The target is pantoate--beta-alanine ligase from Campylobacter jejuni: MQVITSVKEAKQIVKDWKSHQLSIGYVPTMGFLHDGHLSLVKNAKTQDKVIVSIFVNPMQFGPNEDFSSYPRDLERDIKMCQDNGVDMVFIPDAAQMYLKNFSTYVDMNTITDKLCGAKRLGHFRGVCTVLAKFFNILNPDIVYMGQKDAQQCVVVRHMVDDLNFDLKIQICPIIREEDGLAKSSRNVYLTKKKEKRH

The starting design is an 84-residue minibinder: RTLYDELFEMGEQLYEFLVEHGSHPLVDRMIRETEAAKDALDRAGDDPELRRAAAAQARGVIARYGVERVRAFLAELREELARQ

Computed backbone of the complex, before any changes:
Amino acid sequence: MQVITSVKEAKQIVKDWKSHQLSIGYVPTMGFLHDGHLSLVKNAKTQDKVIVSIFVNPMQFGPNEDFSSYPRDLERDIKMCQDNGVDMVFIPDAAQMYLKNFSTYVDMNTITDKLCGAKRLGHFRGVCTVLAKFFNILNPDIVYMGQKDAQQCVVVRHMVDDLNFDLKIQICPIIREEDGLAKSSRNVYLTKKKEKRH
Amino acid sequence: RTLYDELFEMGEQLYEFLVEHGSHPLVDRMIRETEAAKDALDRAGDDPELRRAAAAQARGVIARYGVERVRAFLAELREELARQ
Repeated sequence: MQVITSVKEAKQIVKDWKSHQLSIGYVPTMGFLHDGHLSLVKNAKTQDKVIVSIFVNPMQFGPNEDFSSYPRDLERDIKMCQDNGVDMVFIPDAAQMYLKNFSTYVDMNTITDKLCGAKRLGHFRGVCTVLAKFFNILNPDIVYMGQKDAQQCVVVRHMVDDLNFDLKIQICPIIREEDGLAKSSRNVYLTKKKEKRH
Repeated sequence: RTLYDELFEMGEQLYEFLVEHGSHPLVDRMIRETEAAKDALDRAGDDPELRRAAAAQARGVIARYGVERVRAFLAELREELARQ
């Protein structure tokens, strides 16, 4: 497994894989991985190579949102990826994703101005922009997303169609109780997150 | 197949309509009710009362609408818009 922090290096590895006709399954994440993310990785292993990105995207956080407090544990995340057969973990910093004088974004007028998009100013613009960048860097064949935010899934699918990305978005079910409730809050990962903030 | 899976699929169809055609009063209402039920399921945590209430709310929304009724309604609405 390769741990890559350079955009240039990631593009070179992907170029090499594509030159050998290898398919790429991609799981975008903001890190602090859990069984839901690992389920996506398992689905992505139907492809020749599996990429996980770990990037807390500053562009999709509003001024009143908890960007600085978002949970982070890269050593644990990298180990989980290695143990689950991930081929590349891509961990760019914000300075590489958004260079000085960065001035370009992807947005959708119809849906991002209504309902959830209006409440979270710039959220879907940030999501679309970062995913468009990742799609150009990583050139995936199939992108795996969890079945959690229907609006975001529709926004991303529509962006893929509008911008002619040559990839498929696959929505994967998240493990829940029969009635749709989340599993018990006795999740060890949630407890460790609290302990780290002391 | 959980209640959350049903709500999610309803949401997908409603948001697809919104992207294609923009706002519609009935679609916007269905979105608000569907999202509120999903949010209640996500926020319930370990509280037995909140879990029961969230599940009841989800079942109520599904009984009123459901994936099949939403699909049929949106198909009819798309046909009406195409005639304009």

The site centres on a target helix bearing A150, V154, R157 and H158, along with the strand residue I171. Around it lie target loops carrying M108 to L115, Q147 to D149, and P173 to S185. Residues numbered above 100 belong to the target, and all substitutions are in the binder. Every structure and binding outcome here is predicted by computation, and none is measured.

## I31L

We begin with the starting design as the current lead. I31L alters a residue in binder helix 2 that touches target L115. Predicted binding is essentially unchanged. Leucine makes no steady target contact, so this interaction seems dispensable.

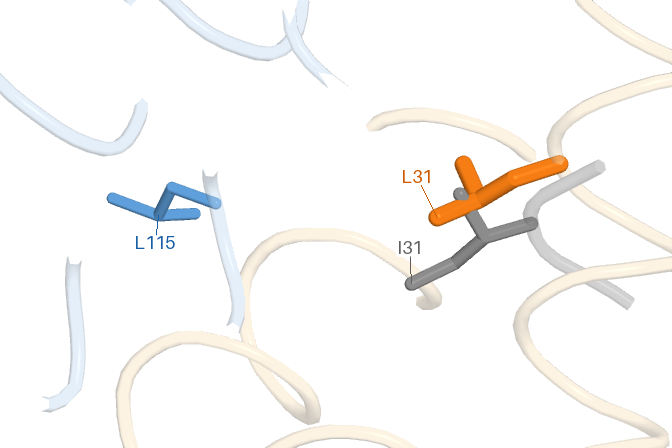
I31L near target L115, with the old side chain gray, the new one orange and target residues blue. Here and below, any dashes link polar atoms that lie close in one sampled model; some don't hold up in repeat predictions, and the text doesn't count them.

## L3V+K38S

L3, early in helix 1, rests against target D179, while K38 in helix 2 hydrogen-bonds to the K148 backbone. The pair is predicted to be harmless. Both contacts disappear and the binder shifts, but its R51 gains a salt bridge to D179, which may compensate.

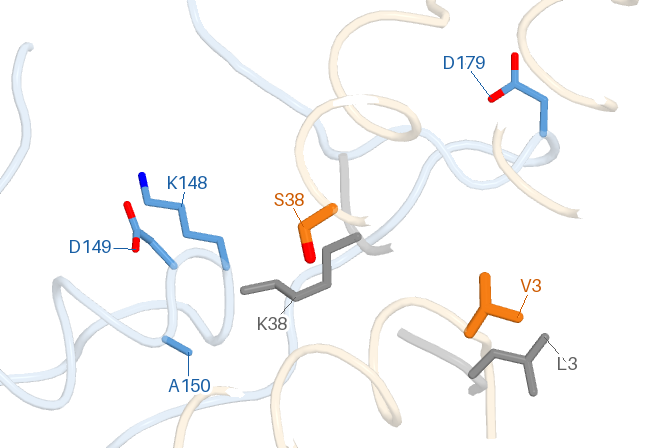
L3V+K38S beside target K148, D149, A150 and D179.

## L41V

L41, in helix 2, leans on target L181. Shortening it leaves predicted binding about level. Valine still reaches L181, so a smaller hydrophobic group apparently suffices.

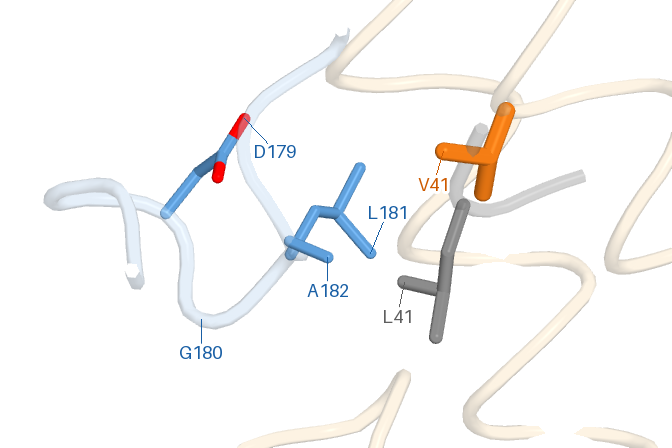
L41V with target D179 to A182.

## I31K+R51W

I31 touches target L115, and R51, in helix 3, lies against L181 and hydrogen-bonds to the A182 backbone. Together these substitutions are predicted to impair binding. The mutant has no reliable placement on the target. Losing arginine's hydrogen bond or putting a charge beside L115 could be responsible.

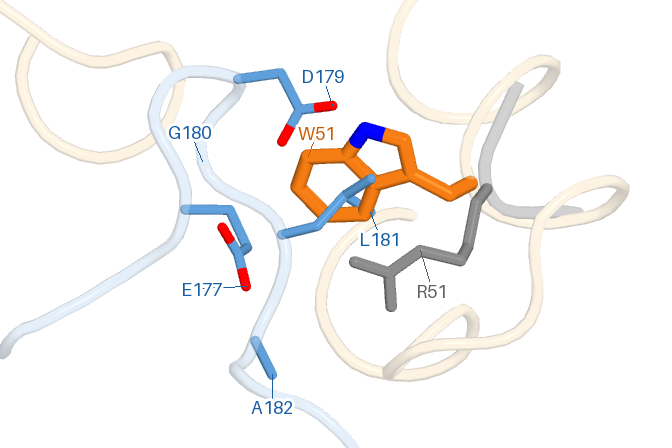
R51W near target L181 and A182, with the mutant overlaid on the earlier design's pose.

## Y15M

Y15, in helix 1, covers target A150, Q151 and V154. With methionine here, predicted binding is weaker, and the model cannot settle on a pose. A broad, rigid ring probably covers this helical surface better than a slim, flexible chain.

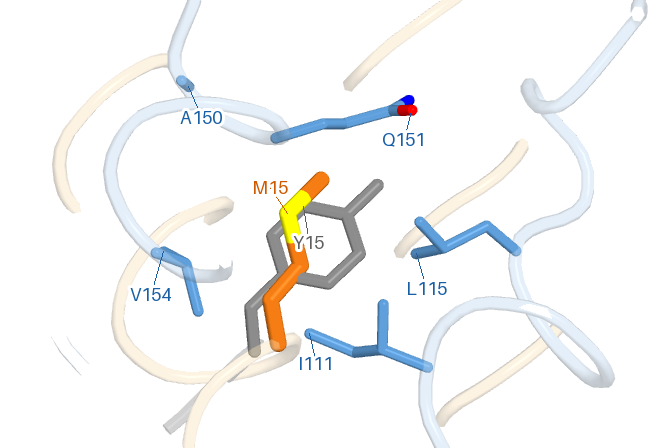
Y15M among target I111, L115, A150, Q151 and V154.

## F8S+D42Y

F8, in helix 1, nestles among target Q147 to A150, C153 and I171. D42, in helix 2, forms a salt bridge with R176. This mutant is predicted to be very harmful, and no trustworthy complex emerges. Serine likely leaves F8's niche empty, although tyrosine also forfeits the charge pair, so the blame cannot be divided.

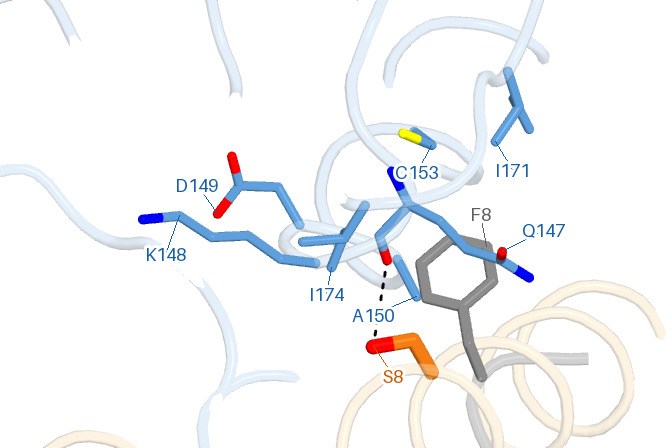
F8S with target Q147 to A150, C153, I171 and I174.

## E16W+A44G

E16, in helix 1, touches target V154, and A44, in helix 2, only grazes L181. Predicted binding hardly moves. Tryptophan spreads across V154, R157 and H158, while glycine just brushes S185. The wider coverage brings no net benefit in this pairing, and the starting design remains the current lead.

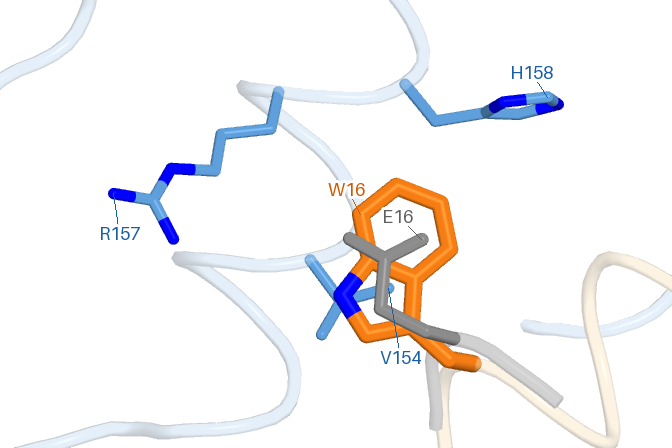
E16W beside target V154, R157 and H158.

## L3E+E16P

L3 meets target D179, and E16 meets V154. Predicted binding is much weaker with both replaced, and the binder's position becomes uncertain. Proline lacks the backbone NH needed within a helix and may distort helix 1. Glutamate could also be repelled by the target's acidic E177 to D179.

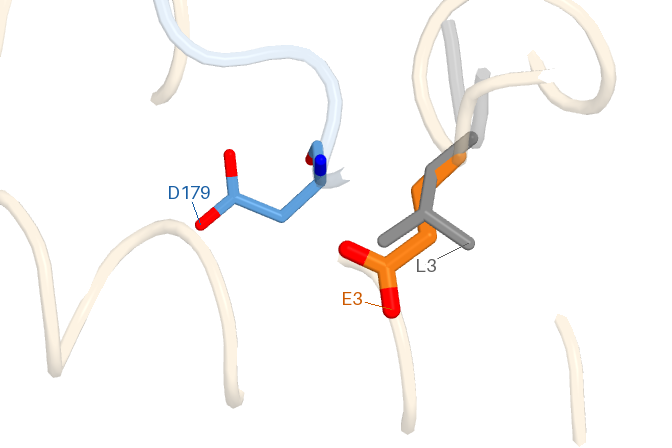
L3E next to target D179.

## E12M+V19M

Both positions lie in helix 1. E12 touches target V154 and forms a salt bridge with R157, while V19 contacts M108, I111 and H158. The pair is predicted to improve binding and becomes the current lead.

M12 gives up the salt bridge but reaches A150, C153, V154 and I171, and M19 keeps valine's partners. Filling that nonpolar patch plausibly outweighs the lost charge pair, though neither substitution is tested alone.

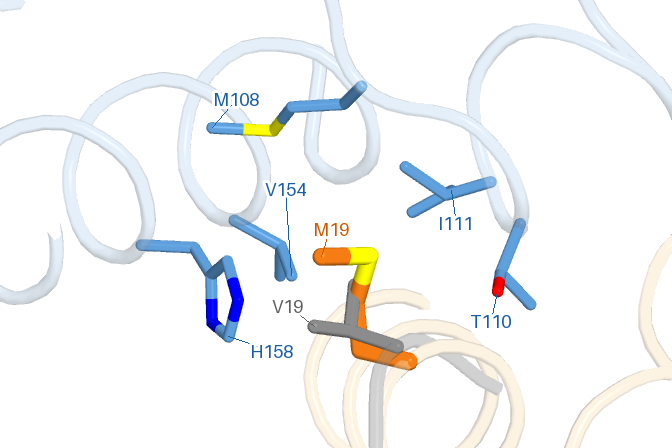
V19M with target M108, T110, I111, V154 and H158.

## M19I

The newly installed M19 sits against target M108, I111 and H158. Isoleucine is predicted to be harmless. It trades M108 for V154, suggesting that this patch accepts different hydrophobic shapes. The current lead keeps methionine.

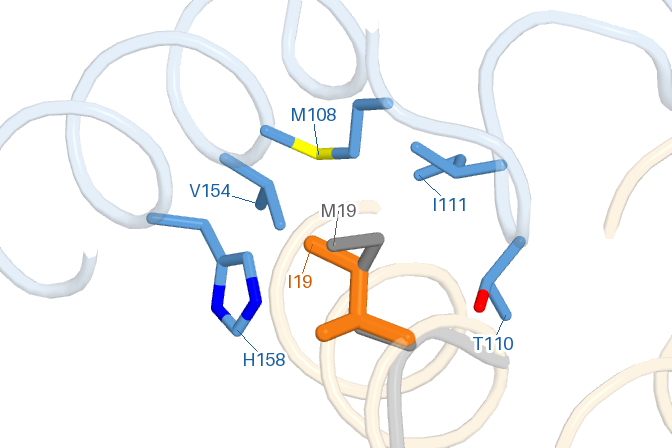
M19I with target M108, I111, V154 and H158.

## G11L

G11, in helix 1, comes just within reach of target A150. With leucine, predicted binding is stronger, and we carry this substitution forward. L11 rests on A150, probably filling a gap that glycine leaves open, and leucine also favors a helix more than glycine does. Nearby, binder Y4 moves its hydrogen bond from the K148 backbone to that of Q147.

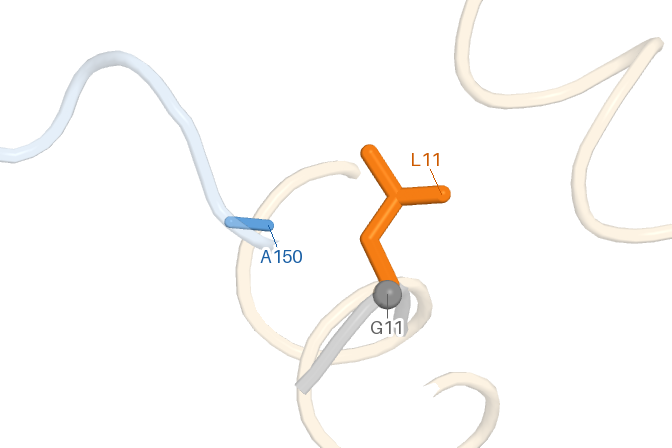
G11L facing target A150.

## L11V+R51M

L11 now contacts target A150, and R51 still engages L181 and the A182 backbone. Changing both is predicted to impair binding severely. Valine scarcely reaches A150, and methionine loses the hydrogen bond and touches S185 instead. The binder shifts, with M12 leaving I171 and L41 leaving L181. Either shorter reach at 11 or lost anchoring at 51 could explain this.

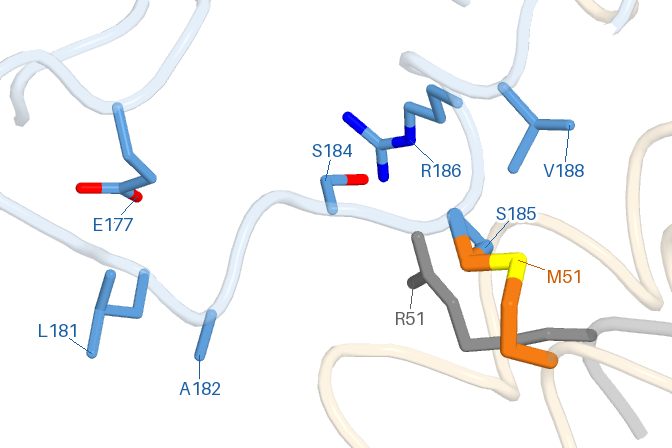
R51M with target E177, L181, A182 and S185.

## F8L+M12L

F8 contacts target Q147 to A150 and I171, while M12 spans A150, C153, V154 and I171. Predicted binding is far weaker with two leucines. L8 retains only Q147 and K148, L12 retains V154 and I171, and even L11 loses A150. A new salt bridge from binder E16 to R157 does not make up the difference. Shape and reach seem to matter here beyond hydrophobicity alone.

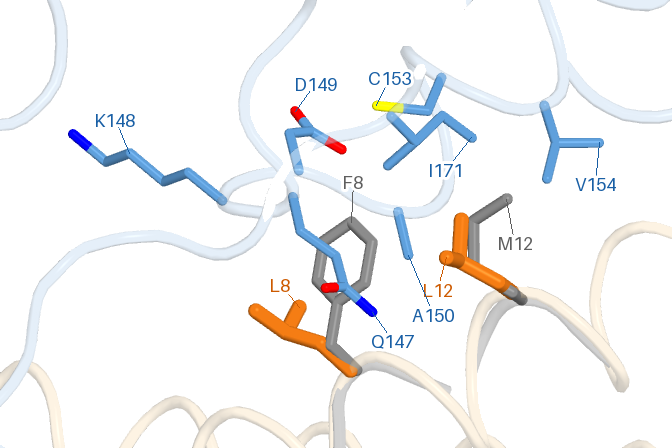
F8L+M12L with target Q147 to A150, C153, V154 and I171.

## L3Y+M19N

L3 touches target D179, and M19 in the current lead meets M108, I111, V154 and H158. This pair is predicted to be neutral. Y3 keeps D179 and adds a hydrogen bond between its backbone and that of E178, whereas N19 only skims methionine's partners. A gain may offset a loss, or both positions may be tolerant.

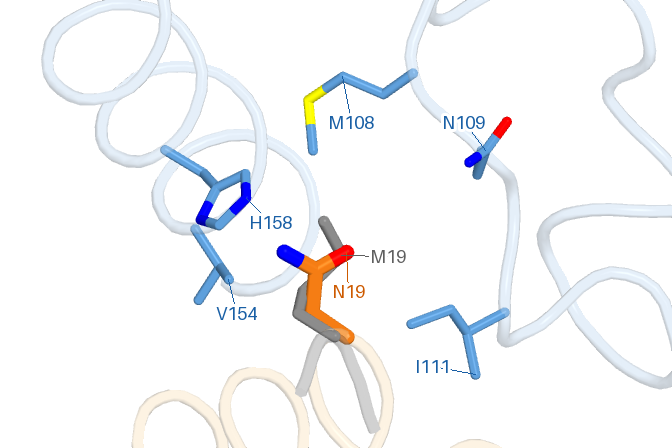
M19N with target M108, I111, V154 and H158.

## L3S+I31F

L3 lies against target D179, while I31 has no steady partner in the current lead. The combination is predicted to be harmful. Yet S3 keeps D179 and makes the backbone bond to E178, and F31 reaches L115. Binder Y15 loses A150 and Y4 loses its bond to Q147, but the contacts offer no clear explanation.

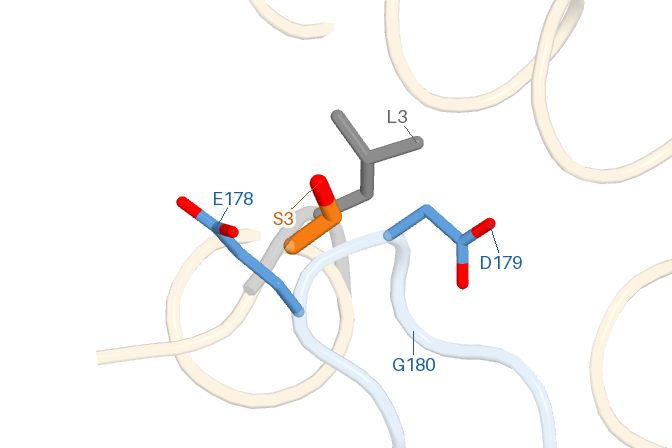
L3S beside target E178, D179 and G180.

## L3V+D5E

L3 touches target D179, and D5, also in helix 1, is at the fringe of Q147. These substitutions are predicted to be helpful, and the mutant becomes the current lead.

V3 makes the backbone bond to E178 and fits against E178, D179 and G180, while E5 only grazes Q147 and P173. Binder Y4 leaves Q147 for I174. A closer fit to the loop may help, as may glutamate's greater helix preference. The backbone bond alone is an unlikely explanation, since Y3 and S3 also form it. Nor can valine take sole credit, as it brings no gain with K38S in the starting design.

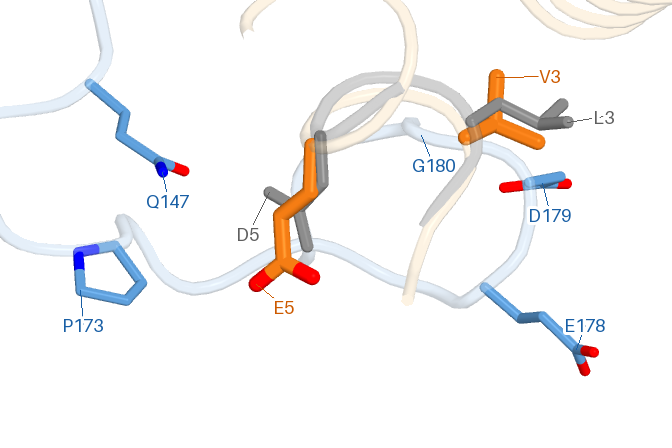
L3V+D5E with target Q147, P173 and E178 to G180.

## What the target wants

The best design overall carries L3V+D5E+G11L+E12M+V19M: RTVYEELFEMLMQLYEFLMEHGSHPLVDRMIRETEAAKDALDRAGDDPELRRAAAAQARGVIARYGVERVRAFLAELREELARQ

Its predicted binding is much stronger than the starting design's, and its interface is modelled with confidence.

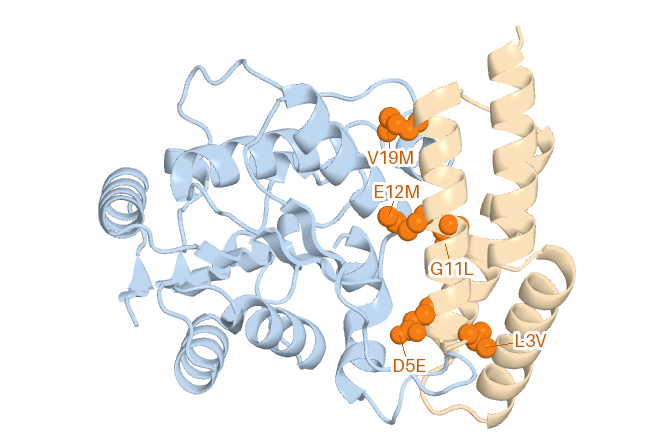
The whole final complex, with the target pale blue, the binder pale orange and side chains that differ from the start as orange spheres.

The predictions favor a hydrophobic face on binder helix 1, fitted around target A150, V154 and I171. They favor aromatic rings at 8 and 15, leucine at 11, and methionine's long, flexible chain at 12. The evidence is cleanest for 11 and 15, where substitutions are tested singly. Position 19 accepts methionine or isoleucine against I111 and H158.

Along the target loop from R176 to A182, the favored design places V3 against E178 to G180, pairs D42 with R176, and bonds R51 to the A182 backbone. Support for these comes only from double mutants. Leucine or valine serves at 41, and the contacts from 31 and 38 appear less important.

The predictions argue against removing the rings at 8 or 15. More tentatively, they disfavor shorter or more branched replacements for L11 and M12, losing R51, proline within helix 1, and an acidic residue at 3 facing the target's acidic loop.